# Shaping a nanobody to fit an Hpt domain

The target was an Hpt domain-containing protein from Terasakiella pusilla, possibly represented here by just one domain. Its site was a mostly helical surface mixing hydrophobic and charged side chains.

Target sequence: MQDDIQNKLALMQQNFRQKLWDVASDLQTWQTADRFDDLLFLTHKYAGSAGTFGLGETSERLKEFELKLKQLPHPVSDEEAIKLYQEASALLGTEQKND

The starting binder was a 126-residue nanobody: QVQLQESGGGLVQAGGSLTLSCAVSGLTSRNSVVGWFRQAPGKEREFVAAIRRSGGSTYYTDSVKGRFTISRDNAKNTVFLQMNSLKPEDTAVYYCAAAKVFIYSLLEDDEGYDYWGQGTQVTVSS

Predicted complex (target, then binder):
């Protein structure tokens, strides 16, 4: 019974990691500043969710990144936005590495 | 504040038609998607159809292709699901759902959707 609970929690965390990886991959394709508000939304969303799924370090890094985004002068250029999308992608992908 | 409200559910005979509506308020993202999910008694919630705001691309689960059509009236902020040639196996609670940011690999995953309506019952009798 306790082993069943631990297995379900581990599966839920792994499914959540896969969703982060899917989002990270999508972010690599973003090419314009038109997606900046989308980035801000996703950063906020996954900062909260990561903490819930036991990915506390990822959650803290995303919260810091969200503050950075909110403090940027607007509008950002396409070039600045692409760098930010790539930074977010790296943050979301960090937990998938095993060594 | 994004809100979704379904309407148009009801009882219909097999072979009949029904149109579901989803009134969408507060969803301003250009890259959003609105979709329909359904849950039959004793089954998991499953994807039915979705429509992107940008470009109007539509997506359907295989069992409804050719019978169901999803569409959008942007002037009224309403998404429709036209259901034709209904079968008893289409009986379910139908949910409207929205994702503020479209991510293709999450399109059919109910956990990819951020906002949900309360559901509307569709019952197809023999």
């Amino acid at each position: 019974m306790q082993d069943d609970i631990q297995n379900k929690l581990a599966l839920m965390q792994q499914n959540f990691r896969q969703k982060l990886w899917d989002v990270a991959s999508d972010l690599q394709t973003w090419q314009t500043a038109d997606r900046f508000d989308d980035l801000l939304f996703l950063t906020h969303k996954y900062a909260g969710s990561a903490g819930t799924f036991g990915l506390g370090e990822t959650s803290e890094r995303l919260k810091e990144f969200e503050l950075k985004l909110k403090q940027l002068p607007h509008p950002v250029s396409d070039e600045e936005a692409i760098k930010l999308y790539q930074e977010a992608s790296a943050l979301l992908g960090t937990e998938q590495k095993n060594d | 504040q994004v809100q979704l409200q379904e309407s148009g559910g009801g009882l219909v005979q097999a072979g009949g038609s029904l149109t579901l509506s989803c009134a969408v308020s507060g969803l301003t993202s250009r890259n959003s998607v609105v979709g329909w999910f359904r849950q039959a008694p004793g089954k998991e919630r499953e994807f039915v159809a979705a429509i992107r705001r940008s470009g109007g691309s539509t997506y359907y689960t295989d069992s409804v292709k050719g019978r169901f059509t999803i569409s959008r009236d942007n002037a009224k902020n309403t998404v429709f699901l036209q259901m034709n040639s209904l079968k008893p196996e289409d009986t379910a609670v139908y949910y409207c759902a929205a994702a503020k940011v479209f991510i293709y690999s999450l399109l059919e995953d109910d956990e990819g959707y951020d906002y949900w309506g309360q559901g509307t019952q569709v019952t197809v009798s023999s």

Residues are numbered sequentially along each chain, not by an antibody scheme. The site included the target's helical Phe16, Lys19, Asp22, Val23, Asp26, Asp38, Phe41, Leu42, Lys45, Tyr46, Ser49 and Phe53, plus Trp30 and Arg35 in loops. The nanobody met it through CDR1 and CDR3.

Each trial made a replacement in the template, meaning the best design so far. All structures and changes in binding described here were predicted, not measured.

Trial 1. Following S105L, the nanobody was predicted to bind far more weakly than the template. Its Ser105, in CDR3, had rested against the target's Asp22, and with leucine there the complex could not be modelled reliably. A bulky hydrocarbon probably fitted poorly so close to a carboxylate.

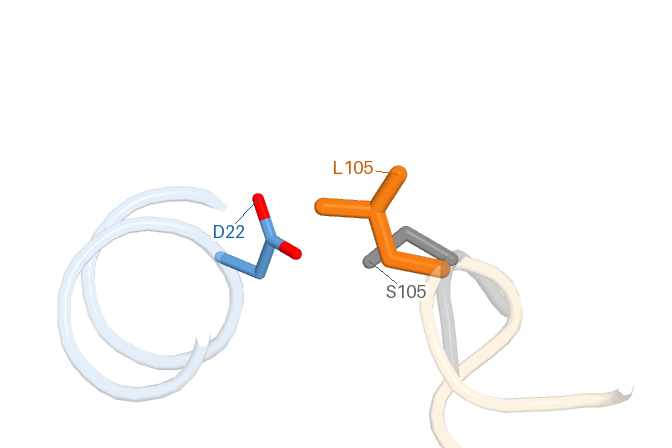
S105L beside target Asp22, with the variant laid onto the earlier design's pose, the old side chain gray, the new one orange and target residues blue. Throughout, dashed lines are the polar contacts of just the one model drawn; some don't hold up in repeat predictions, and the text doesn't count them.

Trial 2. Scoring placed N31D below the template in predicted binding. The binder's Asn31, in CDR1, had leaned on target Arg35 and hydrogen-bonded to Asp38. Aspartate formed a salt bridge with Arg35 but lost the hydrogen bond. Unlike an amide, a carboxylate cannot donate one, and its charge may also have repelled Asp38.

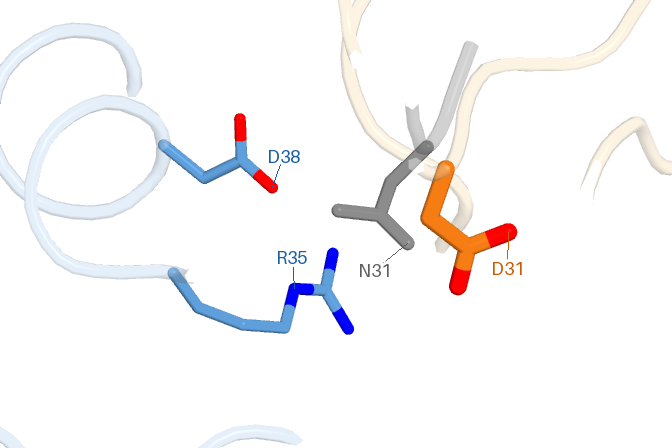
N31D with target Arg35 and Asp38.

Trial 3. Set against the template, the K100G variant showed inferior predicted binding. The binder's Lys100, in CDR3, had lain against target Phe41, while the glycine variant had no dependable placement. Lysine's long hydrocarbon stem can cover an aromatic ring, so removing it may have cost packing as well as loosening the loop.

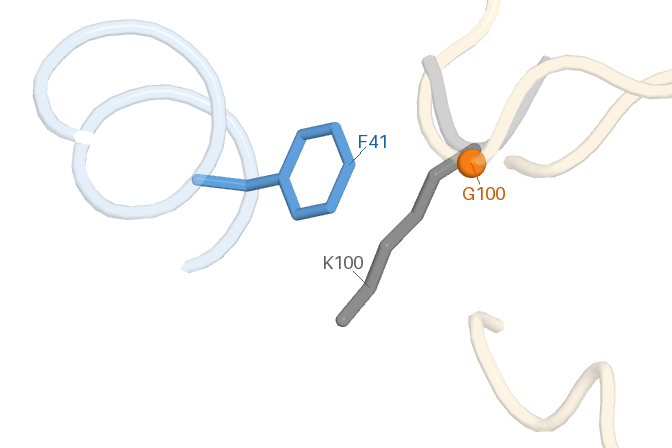
K100G with target Phe41.

Trial 4. For the S29Y variant, predicted affinity fell. The binder's Ser29, in CDR1, had hydrogen-bonded to target Asp38, but tyrosine made no lasting contact, perhaps because its hydroxyl lay too far out. Elsewhere, binder Asn31 gained packing against Asp38, and the Phe102 backbone bonded to Arg35. Binder Ile103 also took over from Val101 against target Trp30, but these shifts evidently did not compensate.

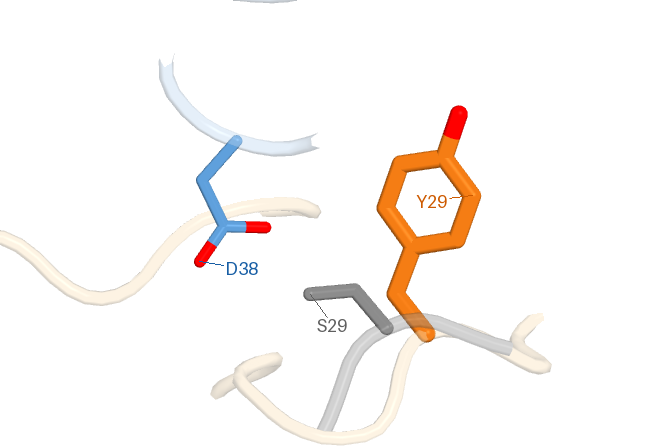
S29Y with target Asp38.

Trial 5. With N31W, the nanobody was expected to bind more weakly. Tryptophan gave up the binder asparagine's contacts with target Arg35 and Asp38 and established none of its own. The binder's Phe102 backbone picked up a hydrogen bond to Arg35, but the large ring seemed a poor substitute for a compact amide.

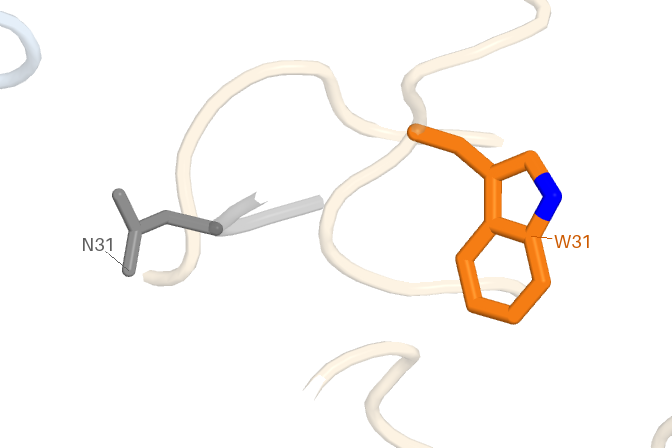
N31W, with the old binder laid onto the new pose and no target residue near enough to draw.

Trial 6. V101Y ranked far below the template in predicted binding. The binder's Val101, in CDR3, had nestled among target Trp30, Asp38 and Leu42. With tyrosine, no trustworthy arrangement of the complex emerged. This partly hydrophobic recess was probably too tight for an aromatic ring.

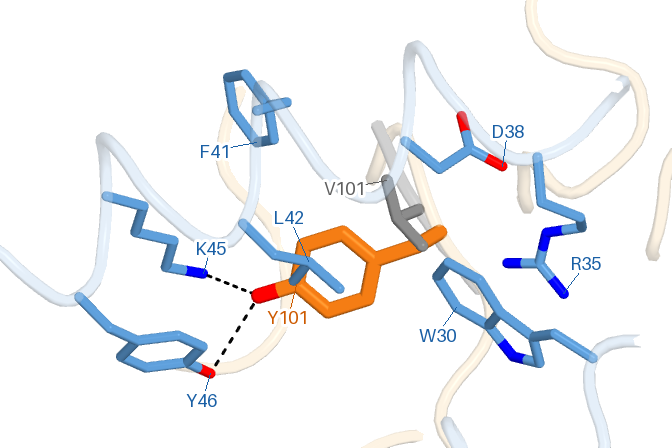
V101Y among target Trp30, Arg35, Asp38, Phe41, Leu42, Lys45 and Tyr46.

Trial 7. The modelled binding of N31K was far inferior to the template's. Where the binder's asparagine had engaged target Arg35 and Asp38, lysine left the nanobody's position uncertain. A positive charge might seem a natural partner for Asp38, but this long side chain may have overshot it or been repelled by Arg35.

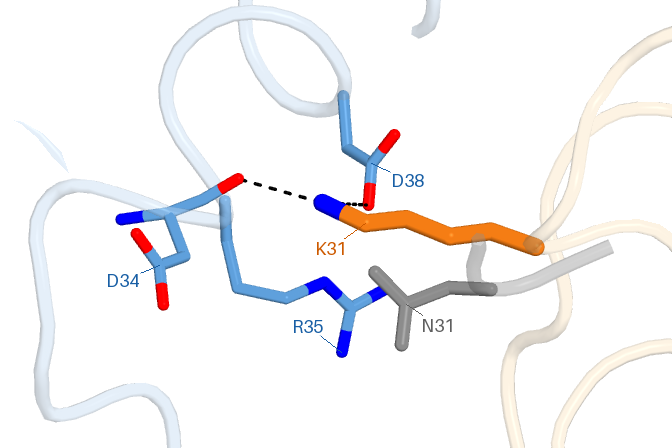
N31K near target Asp34, Arg35 and Asp38.

Trial 8. Predicted affinity dropped sharply for D114L. The binder's Asp114, in CDR3, had both touched target Phe41 and formed a salt bridge with Lys45. The leucine variant gave no convincing model of the complex. Leucine could in principle suit the phenyl ring, so the missing charge was the likelier problem.

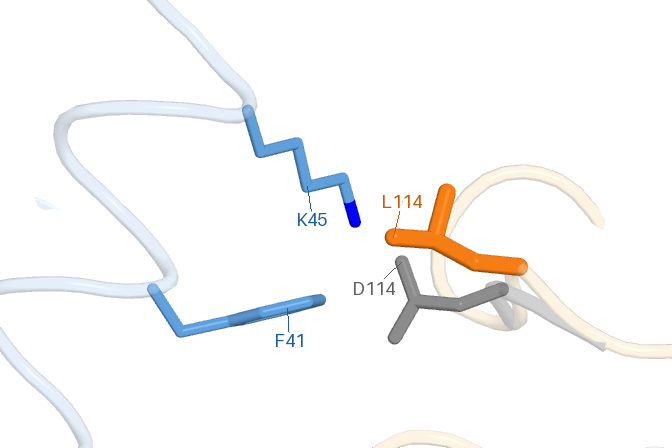
D114L near target Phe41 and Lys45, with the variant laid onto the earlier design's pose.

Trial 9. After I103F, binding was predicted to be much weaker. The binder's Ile103, in CDR3, had sat against target Asp26, and phenylalanine left the docking unresolved. Both side chains are hydrophobic, which suggested that size or shape mattered, with a flat ring unable to stand in for a branched chain.

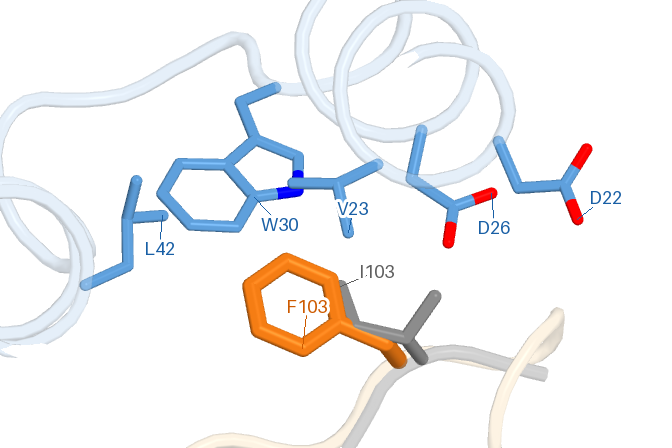
I103F among target Asp22, Val23, Asp26, Trp30 and Leu42.

Trial 10. The calculations put N31F below the template. Like tryptophan, phenylalanine lost the binder asparagine's hold on target Arg35 and Asp38, while the binder's Phe102 backbone bonded to Arg35. Acidic, basic and aromatic replacements had now all done worse, consistent with a need for a small, neutral hydrogen-bond donor.

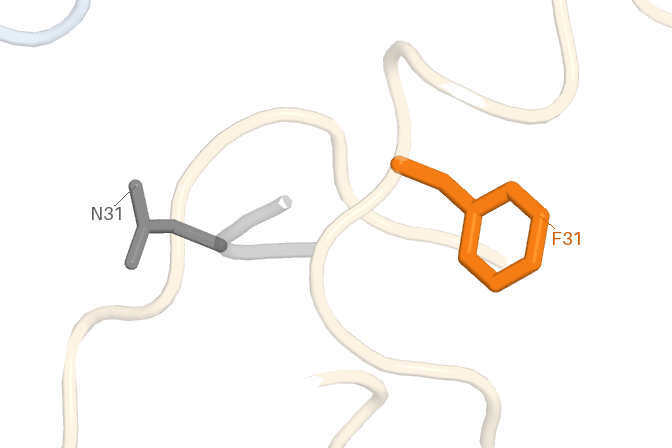
N31F, with the old binder laid onto the new pose and no target residue within drawing range.

Trial 11. Compared with the template, V101S was far inferior in computed binding. The binder's valine had fitted against target Trp30, Asp38 and Leu42, whereas the serine variant could not be placed with any assurance. Since a larger side chain had also fared badly, the recess appeared to want both valine's size and its hydrophobicity.

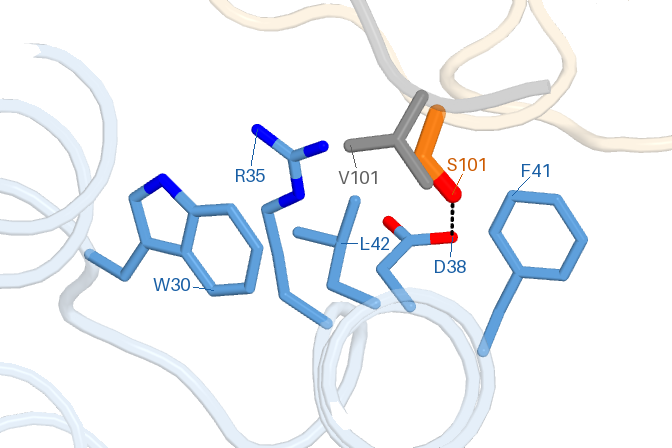
V101S among target Trp30, Arg35, Asp38, Phe41 and Leu42.

Trial 12. For E111F, predicted affinity rose, and the variant became the template. The binder's Glu111, in CDR3, had formed a salt bridge with target Lys19. Phenylalanine instead packed against Phe16, Lys19 and Tyr46, probably covering an underused hydrophobic patch. New hydrogen bonds also linked the binder's Phe102 backbone to Arg35, its Tyr104 backbone to Asp26, and its Ser105 to the backbone of Asp22.

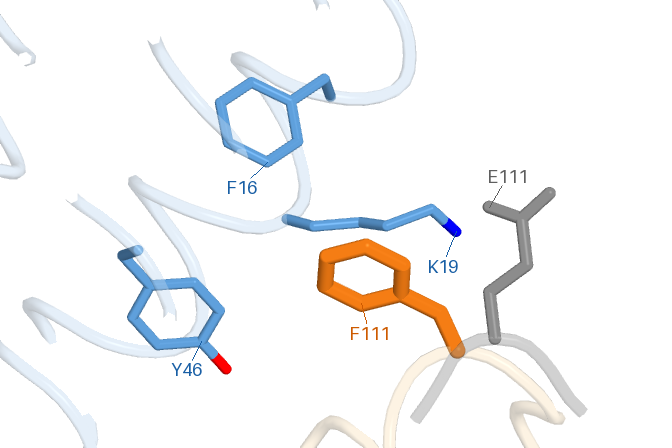
E111F with target Phe16, Lys19 and Tyr46.

Trial 13. Following D109L, the nanobody was predicted to bind more weakly than the new template. The binder's Asp109, in CDR3, had formed a salt bridge with target Lys19, which leucine only grazed. Hydrogen bonds from binder Tyr104 and Ser105 to target Asp26 disappeared too. Here a charge was removed with no real packing in return, which probably explained the decline.

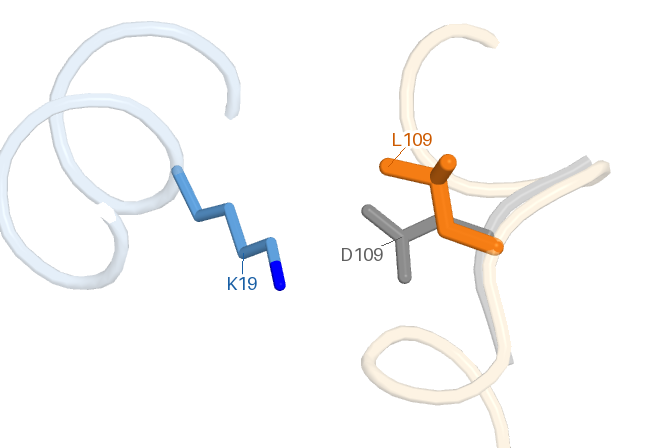
D109L with target Lys19.

Trial 14. F102V came out about level in predicted binding, so the template stayed. The binder's Phe102, in CDR3, had bonded to target Arg35 through its backbone, while valine merely brushed Asp26 and Arg35. Binder Leu106 gained packing against Asp22, and Ser105 lost its hydrogen bonding to Asp26. The ring itself seemed to contribute little.

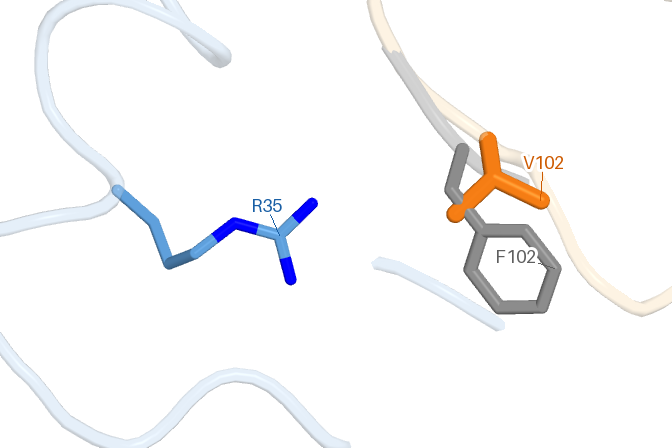
F102V with target Arg35.

Trial 15. The I103H variant proved far inferior in modelled binding. In this template, the binder's Ile103 touched target Leu42 as well as Asp26, and histidine yielded no credible bound arrangement. A polar ring thus fared as poorly as the nonpolar one had, again pointing to a preference for isoleucine's aliphatic shape.

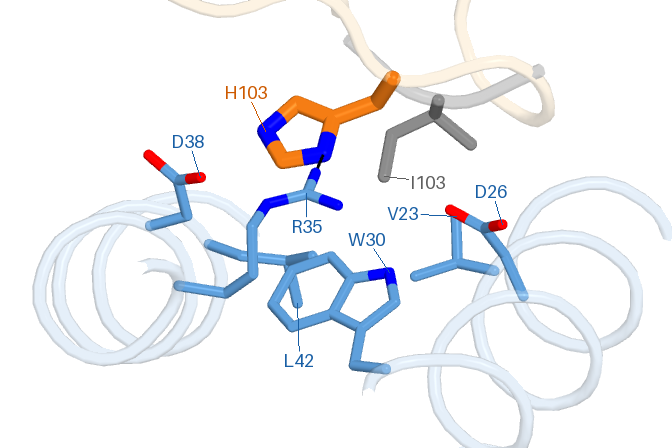
I103H among target Val23, Asp26, Trp30, Arg35, Asp38 and Leu42.

Trial 16. Predicted affinity fell steeply for F111H. The binder's phenylalanine had covered target Phe16, Lys19 and Tyr46, but histidine kept only a faint contact with Lys19. Binder Asp109 lost its salt bridge to Lys19 and Asp114 its packing on Phe41, although binder Arg30 reached target Asp34. The patch apparently needed a hydrophobic ring, and histidine offered neither that nor glutamate's negative charge.

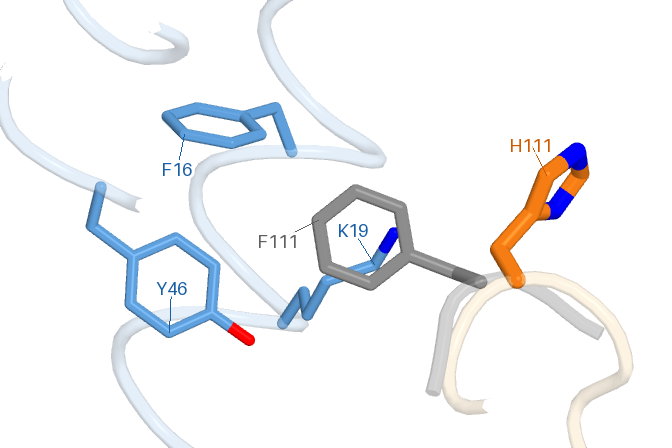
F111H with target Phe16, Lys19 and Tyr46.

Trial 17. With Y104P, the nanobody was predicted to bind more strongly, and this replacement was carried forward. The binder's Tyr104, in CDR3, had hydrogen-bonded to target Asp26 through its backbone, while proline hardly met that residue. Backbone-mediated bonds from binder Phe102 to Arg35, and from Ser105 to Asp22 and Asp26, also went, although the Phe111 backbone gained one to Lys45. The contacts alone did not explain the improvement; proline may have stiffened the loop in a useful shape.

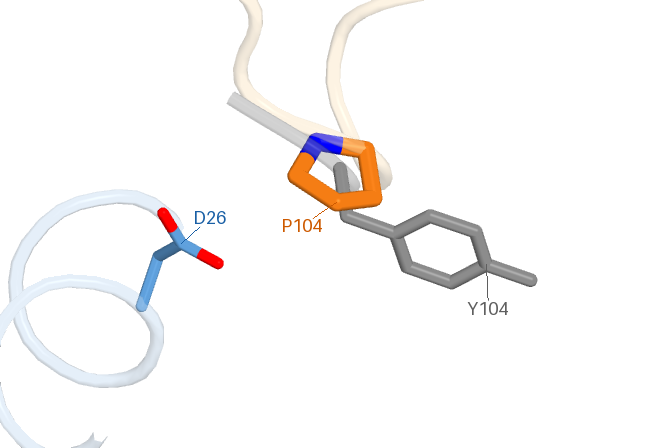
Y104P with target Asp26.

Trial 18. G112Q ranked above the template in predicted binding and took its place. The binder's Gly112, in CDR3, had only skimmed target Lys45, whereas glutamine formed a backbone hydrogen bond with it. Packing also appeared between binder Leu106 and Asp22, Asp109 and Lys19, and Phe111 and Lys45. Since the new bond involved the backbone, the benefit may have come from restraining a flexible stretch.

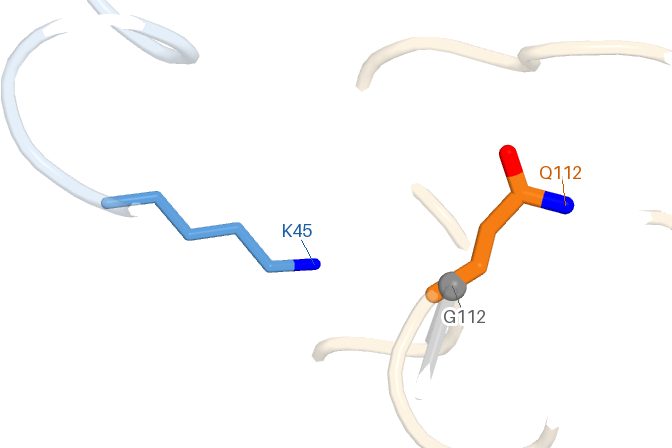
G112Q with target Lys45.

Trial 19. The predicted binding of S105G was essentially indistinguishable from the template's, and the replacement was not kept. The binder's serine had rested on target Asp22, which glycine scarcely reached. Alongside the leucine result on the starting design, this suggested that staying small mattered more than having a hydroxyl.

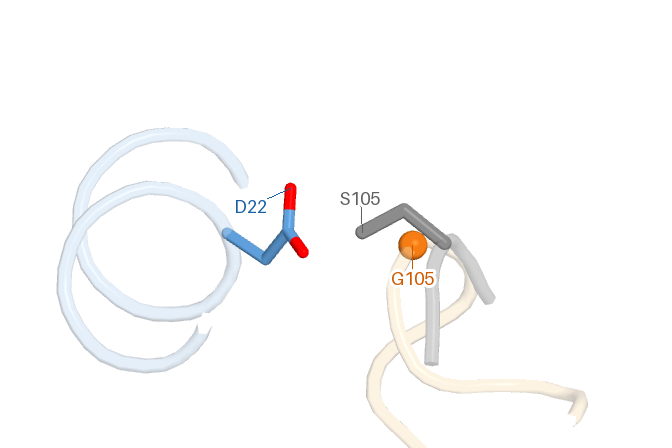
S105G with target Asp22.

The best design overall combined E111F, Y104P and G112Q. It was predicted to bind far better than the starting nanobody, with a confidently modelled interface.

Final sequence: QVQLQESGGGLVQAGGSLTLSCAVSGLTSRNSVVGWFRQAPGKEREFVAAIRRSGGSTYYTDSVKGRFTISRDNAKNTVFLQMNSLKPEDTAVYYCAAAKVFIPSLLEDDFQYDYWGQGTQVTVSS

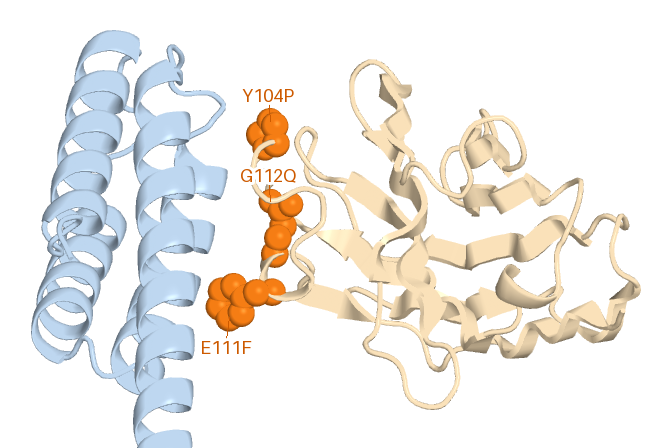
The whole final complex, with the target pale blue, the binder pale orange and side chains that differ from the start as orange spheres.

For this target, the predictions favored an interface carried mainly by well-fitted hydrophobic side chains in CDR3. The binder's Phe111 ended up against target Phe16, Lys19, Lys45, Tyr46 and Ser49, where it outdid both glutamate and histidine. Binder Val101 fitted among Trp30, Asp38, Phe41 and Leu42, tolerating neither tyrosine nor serine. Binder Ile103 lay against Val23 and Asp26, where rings were best avoided. Binder Lys100 added packing on Phe41, and Leu106 on Lys19 and Asp22.

Around that core, the predictions favored acidic binder residues facing the target's lysines: Asp109 for Lys19 and Asp114 for Lys45, with leucine a poor exchange for either. In CDR1 they preferred the small, neutral, polar Ser29 and Asn31 near target Asp38 over every replacement tried. Within CDR3 they favored a small residue at binder position 105, proline at 104 and glutamine over glycine at 112, while 102 accepted either phenylalanine or valine. The main things to avoid were extra bulk in snug positions and giving up a salt bridge without gaining packing in return.